# Changing a minibinder against glycine cleavage system H protein

The target is the glycine cleavage system H protein from Betaproteobacteria.

Target sequence: MSTPNTLIYTPEHLWIKPIGENIYEIGITDYAQNLLGDIVFVELPVLQSQISKNIAFGVVESVKTASDLIGPLNGEVIEINPNIQKSPELINDKPYENWICKISSQDDMENKELFLDASRYDELTR

Starting minibinder: HRMIRRIIEIIERIIAIIERMIEEVESSPEANSPEGRARILELMRAKFWLAYIRRKLEKELAQ

Predicted starting complex, target first:
Amino acid sequence: MSTPNTLIYTPEHLWIKPIGENIYEIGITDYAQNLLGDIVFVELPVLQSQISKNIAFGVVESVKTASDLIGPLNGEVIEINPNIQKSPELINDKPYENWICKISSQDDMENKELFLDASRYDELTR
Amino acid sequence: HRMIRRIIEIIERIIAIIERMIEEVESSPEANSPEGRARILELMRAKFWLAYIRRKLEKELAQ
Repeated sequence: MSTPNTLIYTPEHLWIKPIGENIYEIGITDYAQNLLGDIVFVELPVLQSQISKNIAFGVVESVKTASDLIGPLNGEVIEINPNIQKSPELINDKPYENWICKISSQDDMENKELFLDASRYDELTR
Repeated sequence: HRMIRRIIEIIERIIAIIERMIEEVESSPEANSPEGRARILELMRAKFWLAYIRRKLEKELAQ
């Protein structure tokens, strides 16, 4: 699966999609879901909780391992995807369609030292 | 295969029991305590692992 050029990425294998003024969808990349294997359970953050960049905010558990979801940006959780709460395996099938949460954030998404475009993310995961 | 179908039926019964246990914690005074939330997460985790196994067995029957 190709890496979408319209998304922003982190070295911890999350994607970020701007969907409104200071509102972002967060999900797990195709690279990460392939390394994890079949995803069985996701511990999602609580609504209205605060997420800090580089701090774990959730857990994804697969048949191979459990891995922390590392905060991709600083902000507040404003929505949890009910489809992922009920059917976490959807992340394996369509990782770029199946966001896990929405975050309200004031972070500067143009800071290239903190965020990766698709080309640089592809270099990281080569 | 009749053994696989029997196993699926047993898994479905266990899932139903777990769902009832979750409902009991959710309706209790402890639902919003750290202990109640941890109990609900533990039960949900067990439920999702059983559901994963059921889906694998259902695929086996479809072949």

Every structure and binding outcome here is a computed prediction, and none has been measured.

## Step 1: W49R

How does W49R affect predicted binding? It impairs it.

The binder's Trp49, on helix 2, rests against the target's Val40, Glu61, Ser62 and Val63, and hydrogen bonds to Glu61. With arginine, no reliable binding position emerges. Its charge might suit Glu61, but it probably cannot replace the broad ring over the valines.

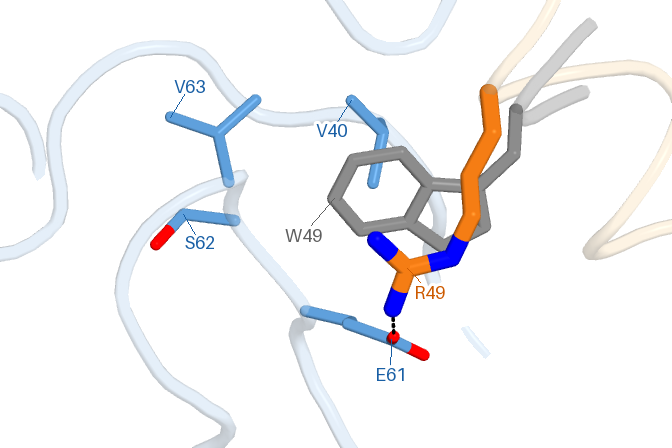
W49R, with the old side chain in gray, the new in orange, and the target's Val40, Glu61, Ser62 and Val63 in blue. Dashes in these pictures mark polar contacts in a single prediction; a bond that most other predictions lack is treated as absent in the text.

## Step 2: W49L

Could W49L give the binder a tighter hold? No, the predicted hold is looser.

Leucine keeps the position hydrophobic, yet the binder's placement becomes uncertain. It likely covers less of the target's Val40 and Val63, and its side chain cannot hydrogen bond to Glu61.

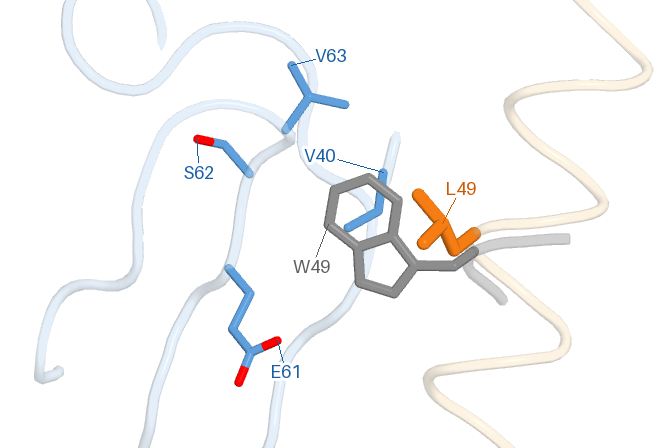
W49L beside the target's Val40, Glu61, Ser62 and Val63.

## Step 3: L41K

Is L41K predicted to improve on the running best? No, it is a step backward.

The binder's Leu41, on helix 2, lies against the target's Glu43. Lysine could in principle pair with that acid, but no convincing complex results, so the contacts leave this loss unexplained.

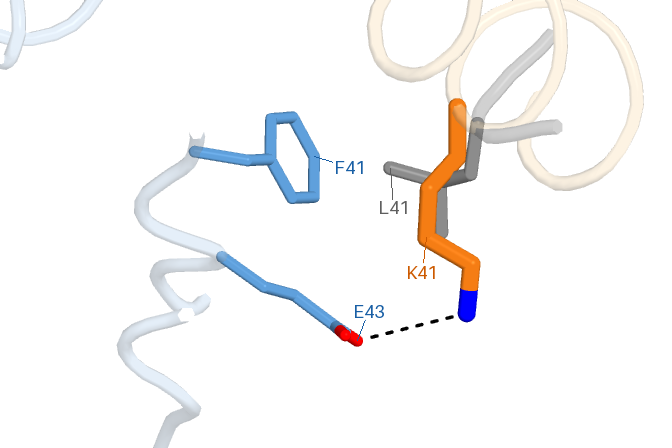
L41K near the target's Phe41 and Glu43.

## Step 4: Y52W

Is Y52W beneficial, detrimental or neutral? It is predicted to be detrimental.

The binder's Tyr52, on helix 2, sits against the target's Asp38, Val40 and Val63, with a hydrogen bond to Asp38. Tryptophan leaves the docking unresolved, perhaps because it is bulkier and lacks the hydroxyl.

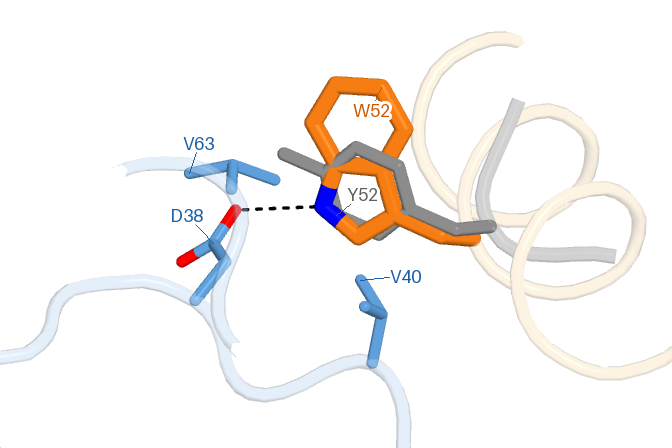
Y52W with the target's Asp38, Val40 and Val63.

## Step 5: W49F

If W49F were the only difference from the running best, would binding stay the same? No, it is expected to decrease.

Phenylalanine keeps an aromatic ring to offer the target's valines, but the binder has no dependable placement. Tryptophan's larger surface, its ring NH, or both seem to matter.

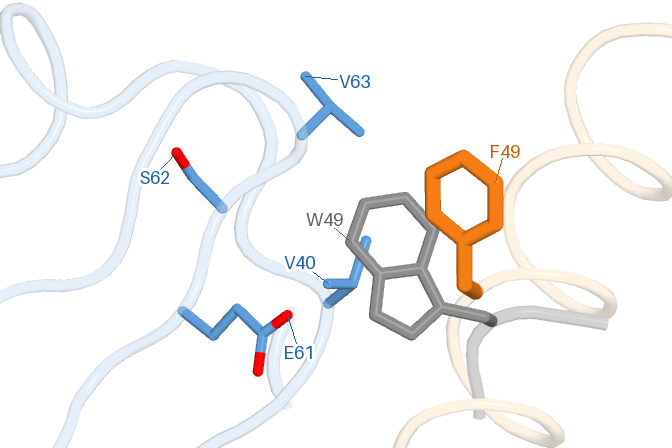
W49F beside the target's Val40, Glu61, Ser62 and Val63.

## Step 6: R55E

What does R55E do to modelled binding? It weakens it.

The binder's Arg55, on helix 2, forms a salt bridge with the target's Glu89. Glutamate would set two negative charges face to face, which may explain why the complex becomes uncertain.

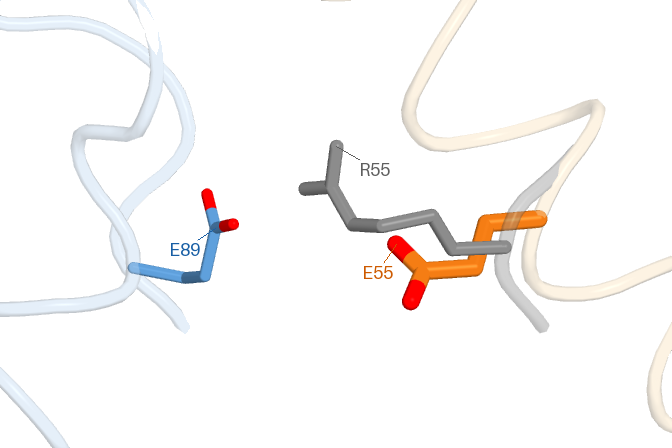
R55E and the target's Glu89.

## Step 7: M44F

Could M44F tighten the binder's hold? No, the computed hold loosens.

The binder's Met44, on helix 2, only grazes the target's Phe41. With phenylalanine, the binder cannot be placed with confidence. A rigid ring may be hard to accommodate among the present neighbours, though the contacts do not establish this.

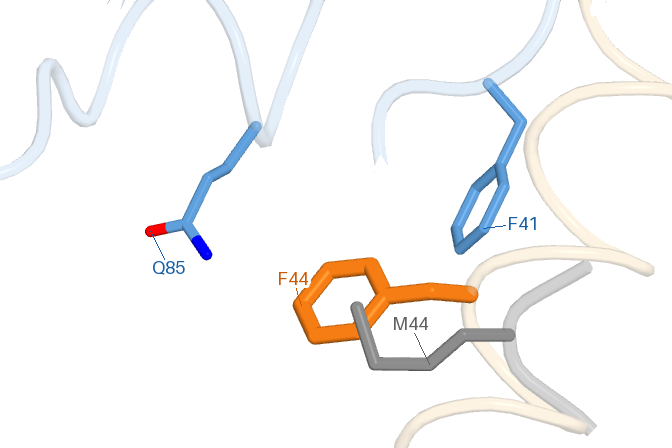
M44F near the target's Phe41 and Gln85.

## Step 8: K56E

Does the prediction put K56E ahead of the running best? No, it falls behind.

The binder's Lys56, on helix 2, makes a salt bridge to the target's Asp38. Reversing the charge leaves no trustworthy arrangement, plausibly because attraction turns into repulsion.

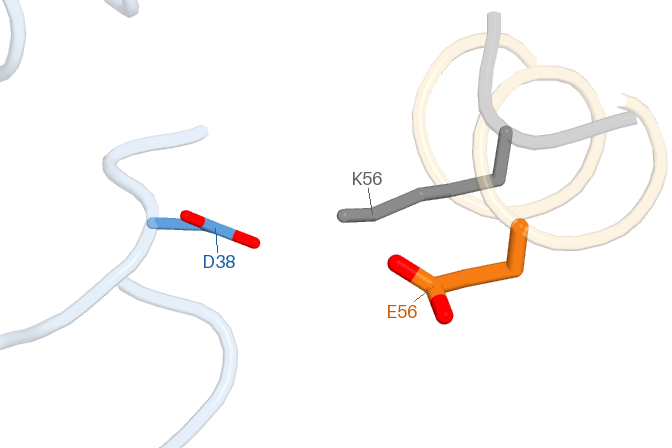
K56E and the target's Asp38.

## Step 9: R55H

Would you call R55H helpful, harmful or neutral? The prediction is that it is harmful.

Histidine is shorter than arginine and mostly uncharged at neutral pH, so it probably cannot maintain the salt bridge to the target's Glu89. The binder's position is again in doubt.

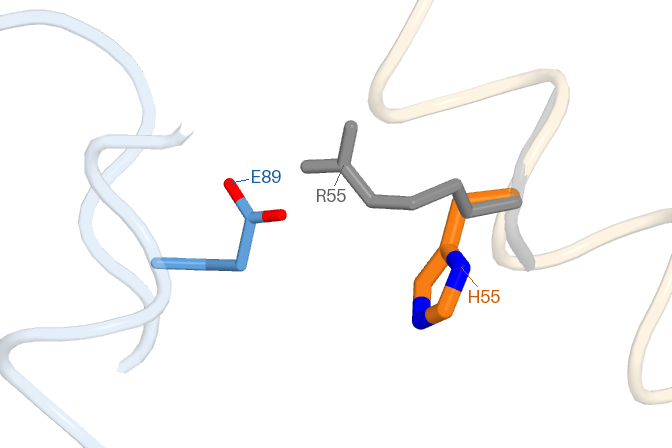
R55H laid onto the earlier design's pose, with the target's Glu89.

## Step 10: Y52E

With Y52E as the only change, would binding hold steady? No, it is predicted to drop.

Glutamate removes the ring covering the target's Val40 and Val63 and brings a negative charge toward Asp38. Either could explain the lack of a settled complex. The starting design is still the running best.

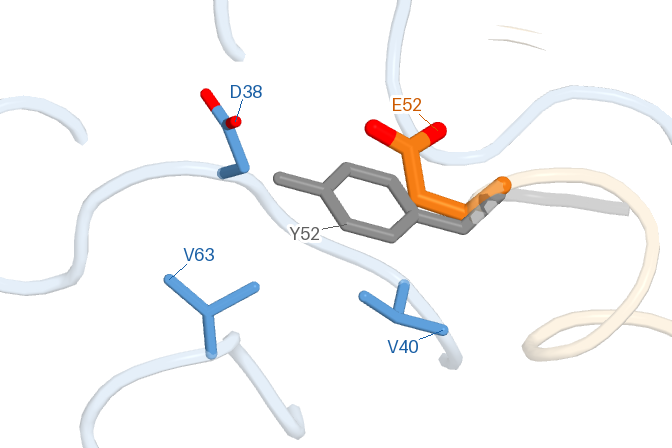
Y52E laid onto the earlier design's pose, with the target's Asp38, Val40 and Val63.

## Step 11: F48G

How would you characterise the outcome of F48G? Predicted binding improves, and this becomes the running best.

The binder's Phe48, on helix 2, presses on the target's Phe41, whereas glycine merely brushes Val40. Elsewhere, the binder's Arg37 and Arg55 gain packing against the target's Val46 and Glu89, respectively. Its Trp49 stops packing against the target's Glu61 and Ser62, and its Tyr52 loses the hydrogen bond to Asp38.

Glycine usually destabilises a helix, so the gain is surprising. Removing the bulky ring may let the helix settle differently on the target.

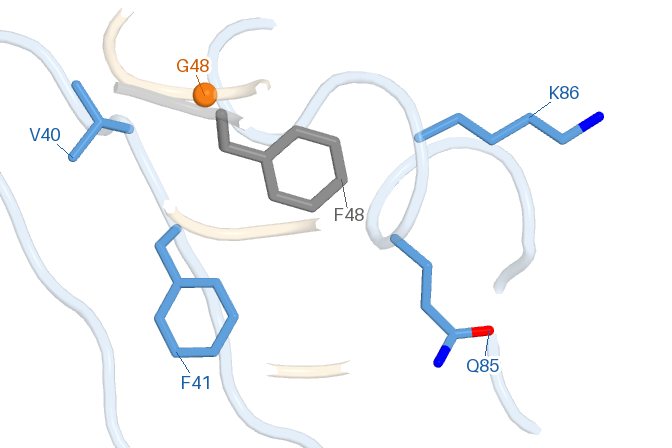
F48G with the target's Val40, Phe41, Gln85 and Lys86.

## Step 12: R45Y

Could adding R45Y strengthen the hold? No, the modelled hold is weaker.

The binder's Arg45, on helix 2, lies against the target's Phe41 and forms a salt bridge with Glu61. Tyrosine touches both, but trades the salt bridge for a hydrogen bond. The binder also loses Arg37's contact with Val46 and Trp49's hydrogen bond to Glu61. A positive charge appears to suit this spot better.

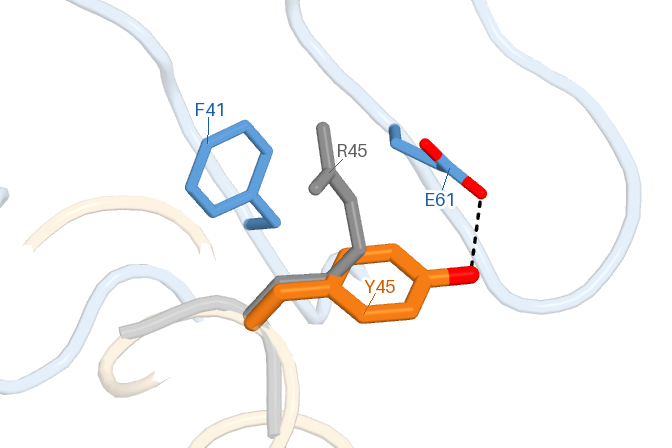
R45Y beside the target's Phe41 and Glu61.

## Step 13: M44F on the F48G design

Is M44F predicted to improve on the present running best? Yes, it is an improvement, and it is carried forward with F48G.

The binder's Met44 now rests against the target's Phe41. Phenylalanine keeps that contact and also reaches Gln85, although the binder's Arg37 leaves the target's Val46. The same change hurts in step 7, and only F48G separates the two backgrounds. Removing one ring probably makes room for another a helical turn away.

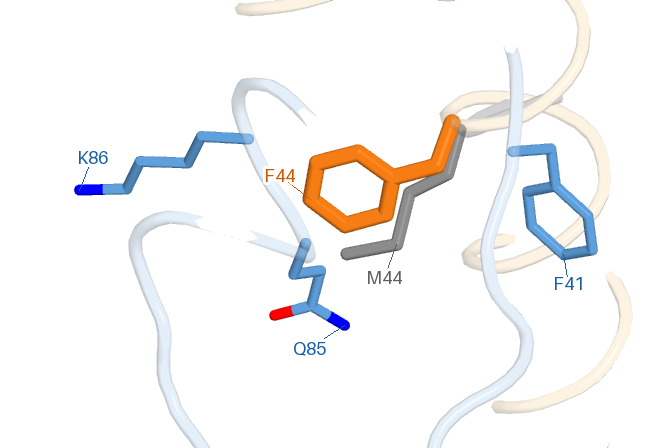
M44F with the target's Phe41, Gln85 and Lys86.

## Step 14: W49M

Which describes W49M: beneficial, detrimental or neutral? Detrimental, according to the prediction.

The binder's Trp49 covers the target's Val40 and Val63 and hydrogen bonds to Glu61. Methionine only skims the valines and loses that bond. As with leucine and phenylalanine, hydrophobicity without tryptophan's breadth seems insufficient.

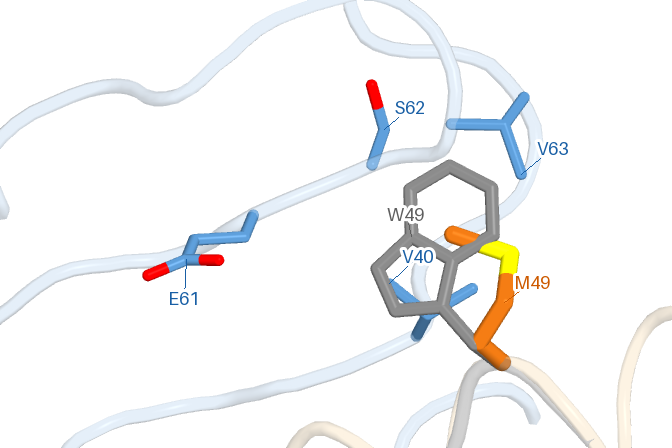
W49M beside the target's Val40, Glu61, Ser62 and Val63.

## Step 15: K47E

If K47E were the only difference from the running best, would binding remain the same? Yes, it is predicted to stay about the same, and the change is not kept.

The binder's Lys47, on helix 2, hardly meets the target's Lys86, while glutamate forms a salt bridge with it. The cost of drawing both charges away from water may offset their attraction.

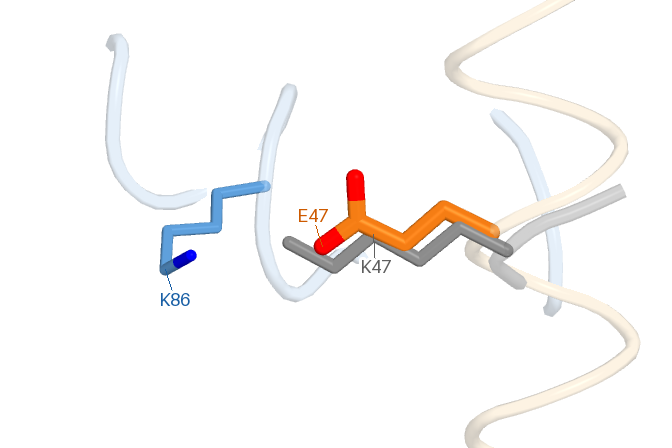
K47E and the target's Lys86.

## Step 16: Y52R

What happens to predicted binding with Y52R? It is severely impaired.

The binder's Tyr52 still lies against the target's Asp38, Val40 and Val63. Arginine could complement Asp38, yet it yields no credible complex. Since both charges and a larger ring all fare worse, tyrosine's fit over the valines probably matters most.

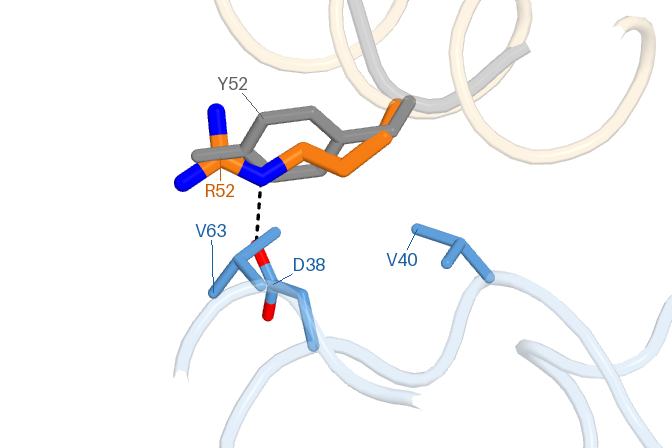
Y52R with the target's Asp38, Val40 and Val63.

## Step 17: L41N

Could L41N give the binder a tighter hold? Yes, the predicted hold is far tighter, and the change is kept.

The binder's Leu41 contacts the target's Phe41 and Glu43. Asparagine touches only Phe41, and the binder's Trp49 loses its hydrogen bond to Glu61. The contacts do not explain so large a gain. A small, neutral, polar side chain may simply fit here better than leucine or the long, charged lysine.

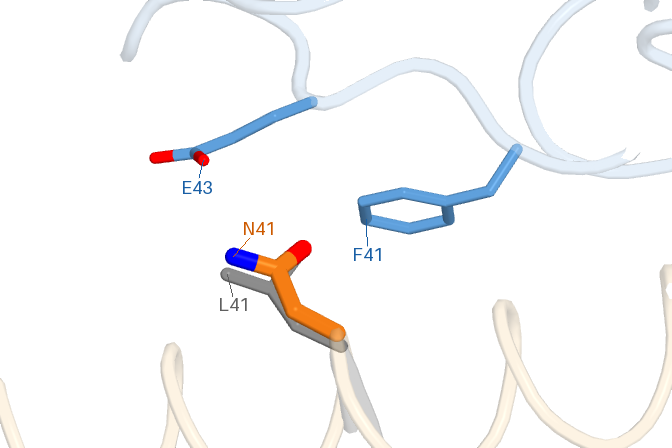
L41N near the target's Phe41 and Glu43.

## What this target wants from a binder

The best design overall is L41N+M44F+F48G. It is predicted to bind far better than the start, and its interface is modelled with confidence.

Final sequence: HRMIRRIIEIIERIIAIIERMIEEVESSPEANSPEGRARINELFRAKGWLAYIRRKLEKELAQ

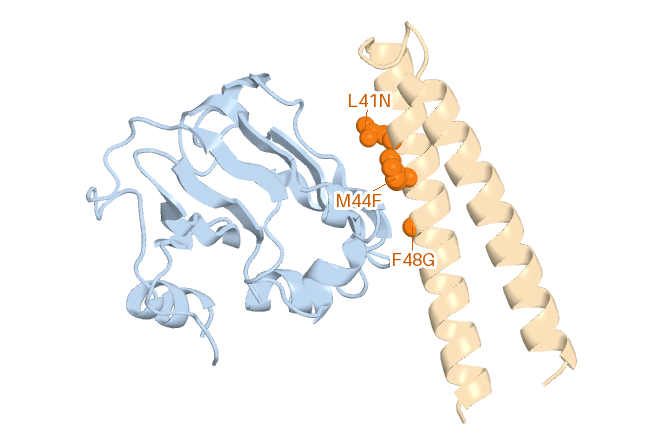
The whole final complex, with the target in pale blue, the binder in pale orange, and the side chains that differ from the start as orange spheres.

The predictions favor an interface carried by the binder's helix 2. Its Trp49 and Tyr52 cover the target's Val40 and Val63, and every replacement tried for either fares worse. Their starting hydrogen bonds are absent from the final design, which suggests that ring size and shape count most.

Around the target's Phe41, the predictions favor the binder's small polar Asn41, aromatic Phe44 and long Arg45. Phe44 helps with glycine at binder position 48, but hurts with phenylalanine there.

They also favor positive charges facing the target's acids: the binder's Arg45 pairs with Glu61, and its Arg55 with Glu89. Lysine is preferred to glutamate at binder position 56 in the starting design, although its salt bridge is not among the final contacts.

The predictions argue against acids at binder positions 55 and 56, charged replacements for Trp49 or Tyr52, lysine at 41, and rings at both 44 and 48. An extra salt bridge, as with K47E, need not improve predicted binding.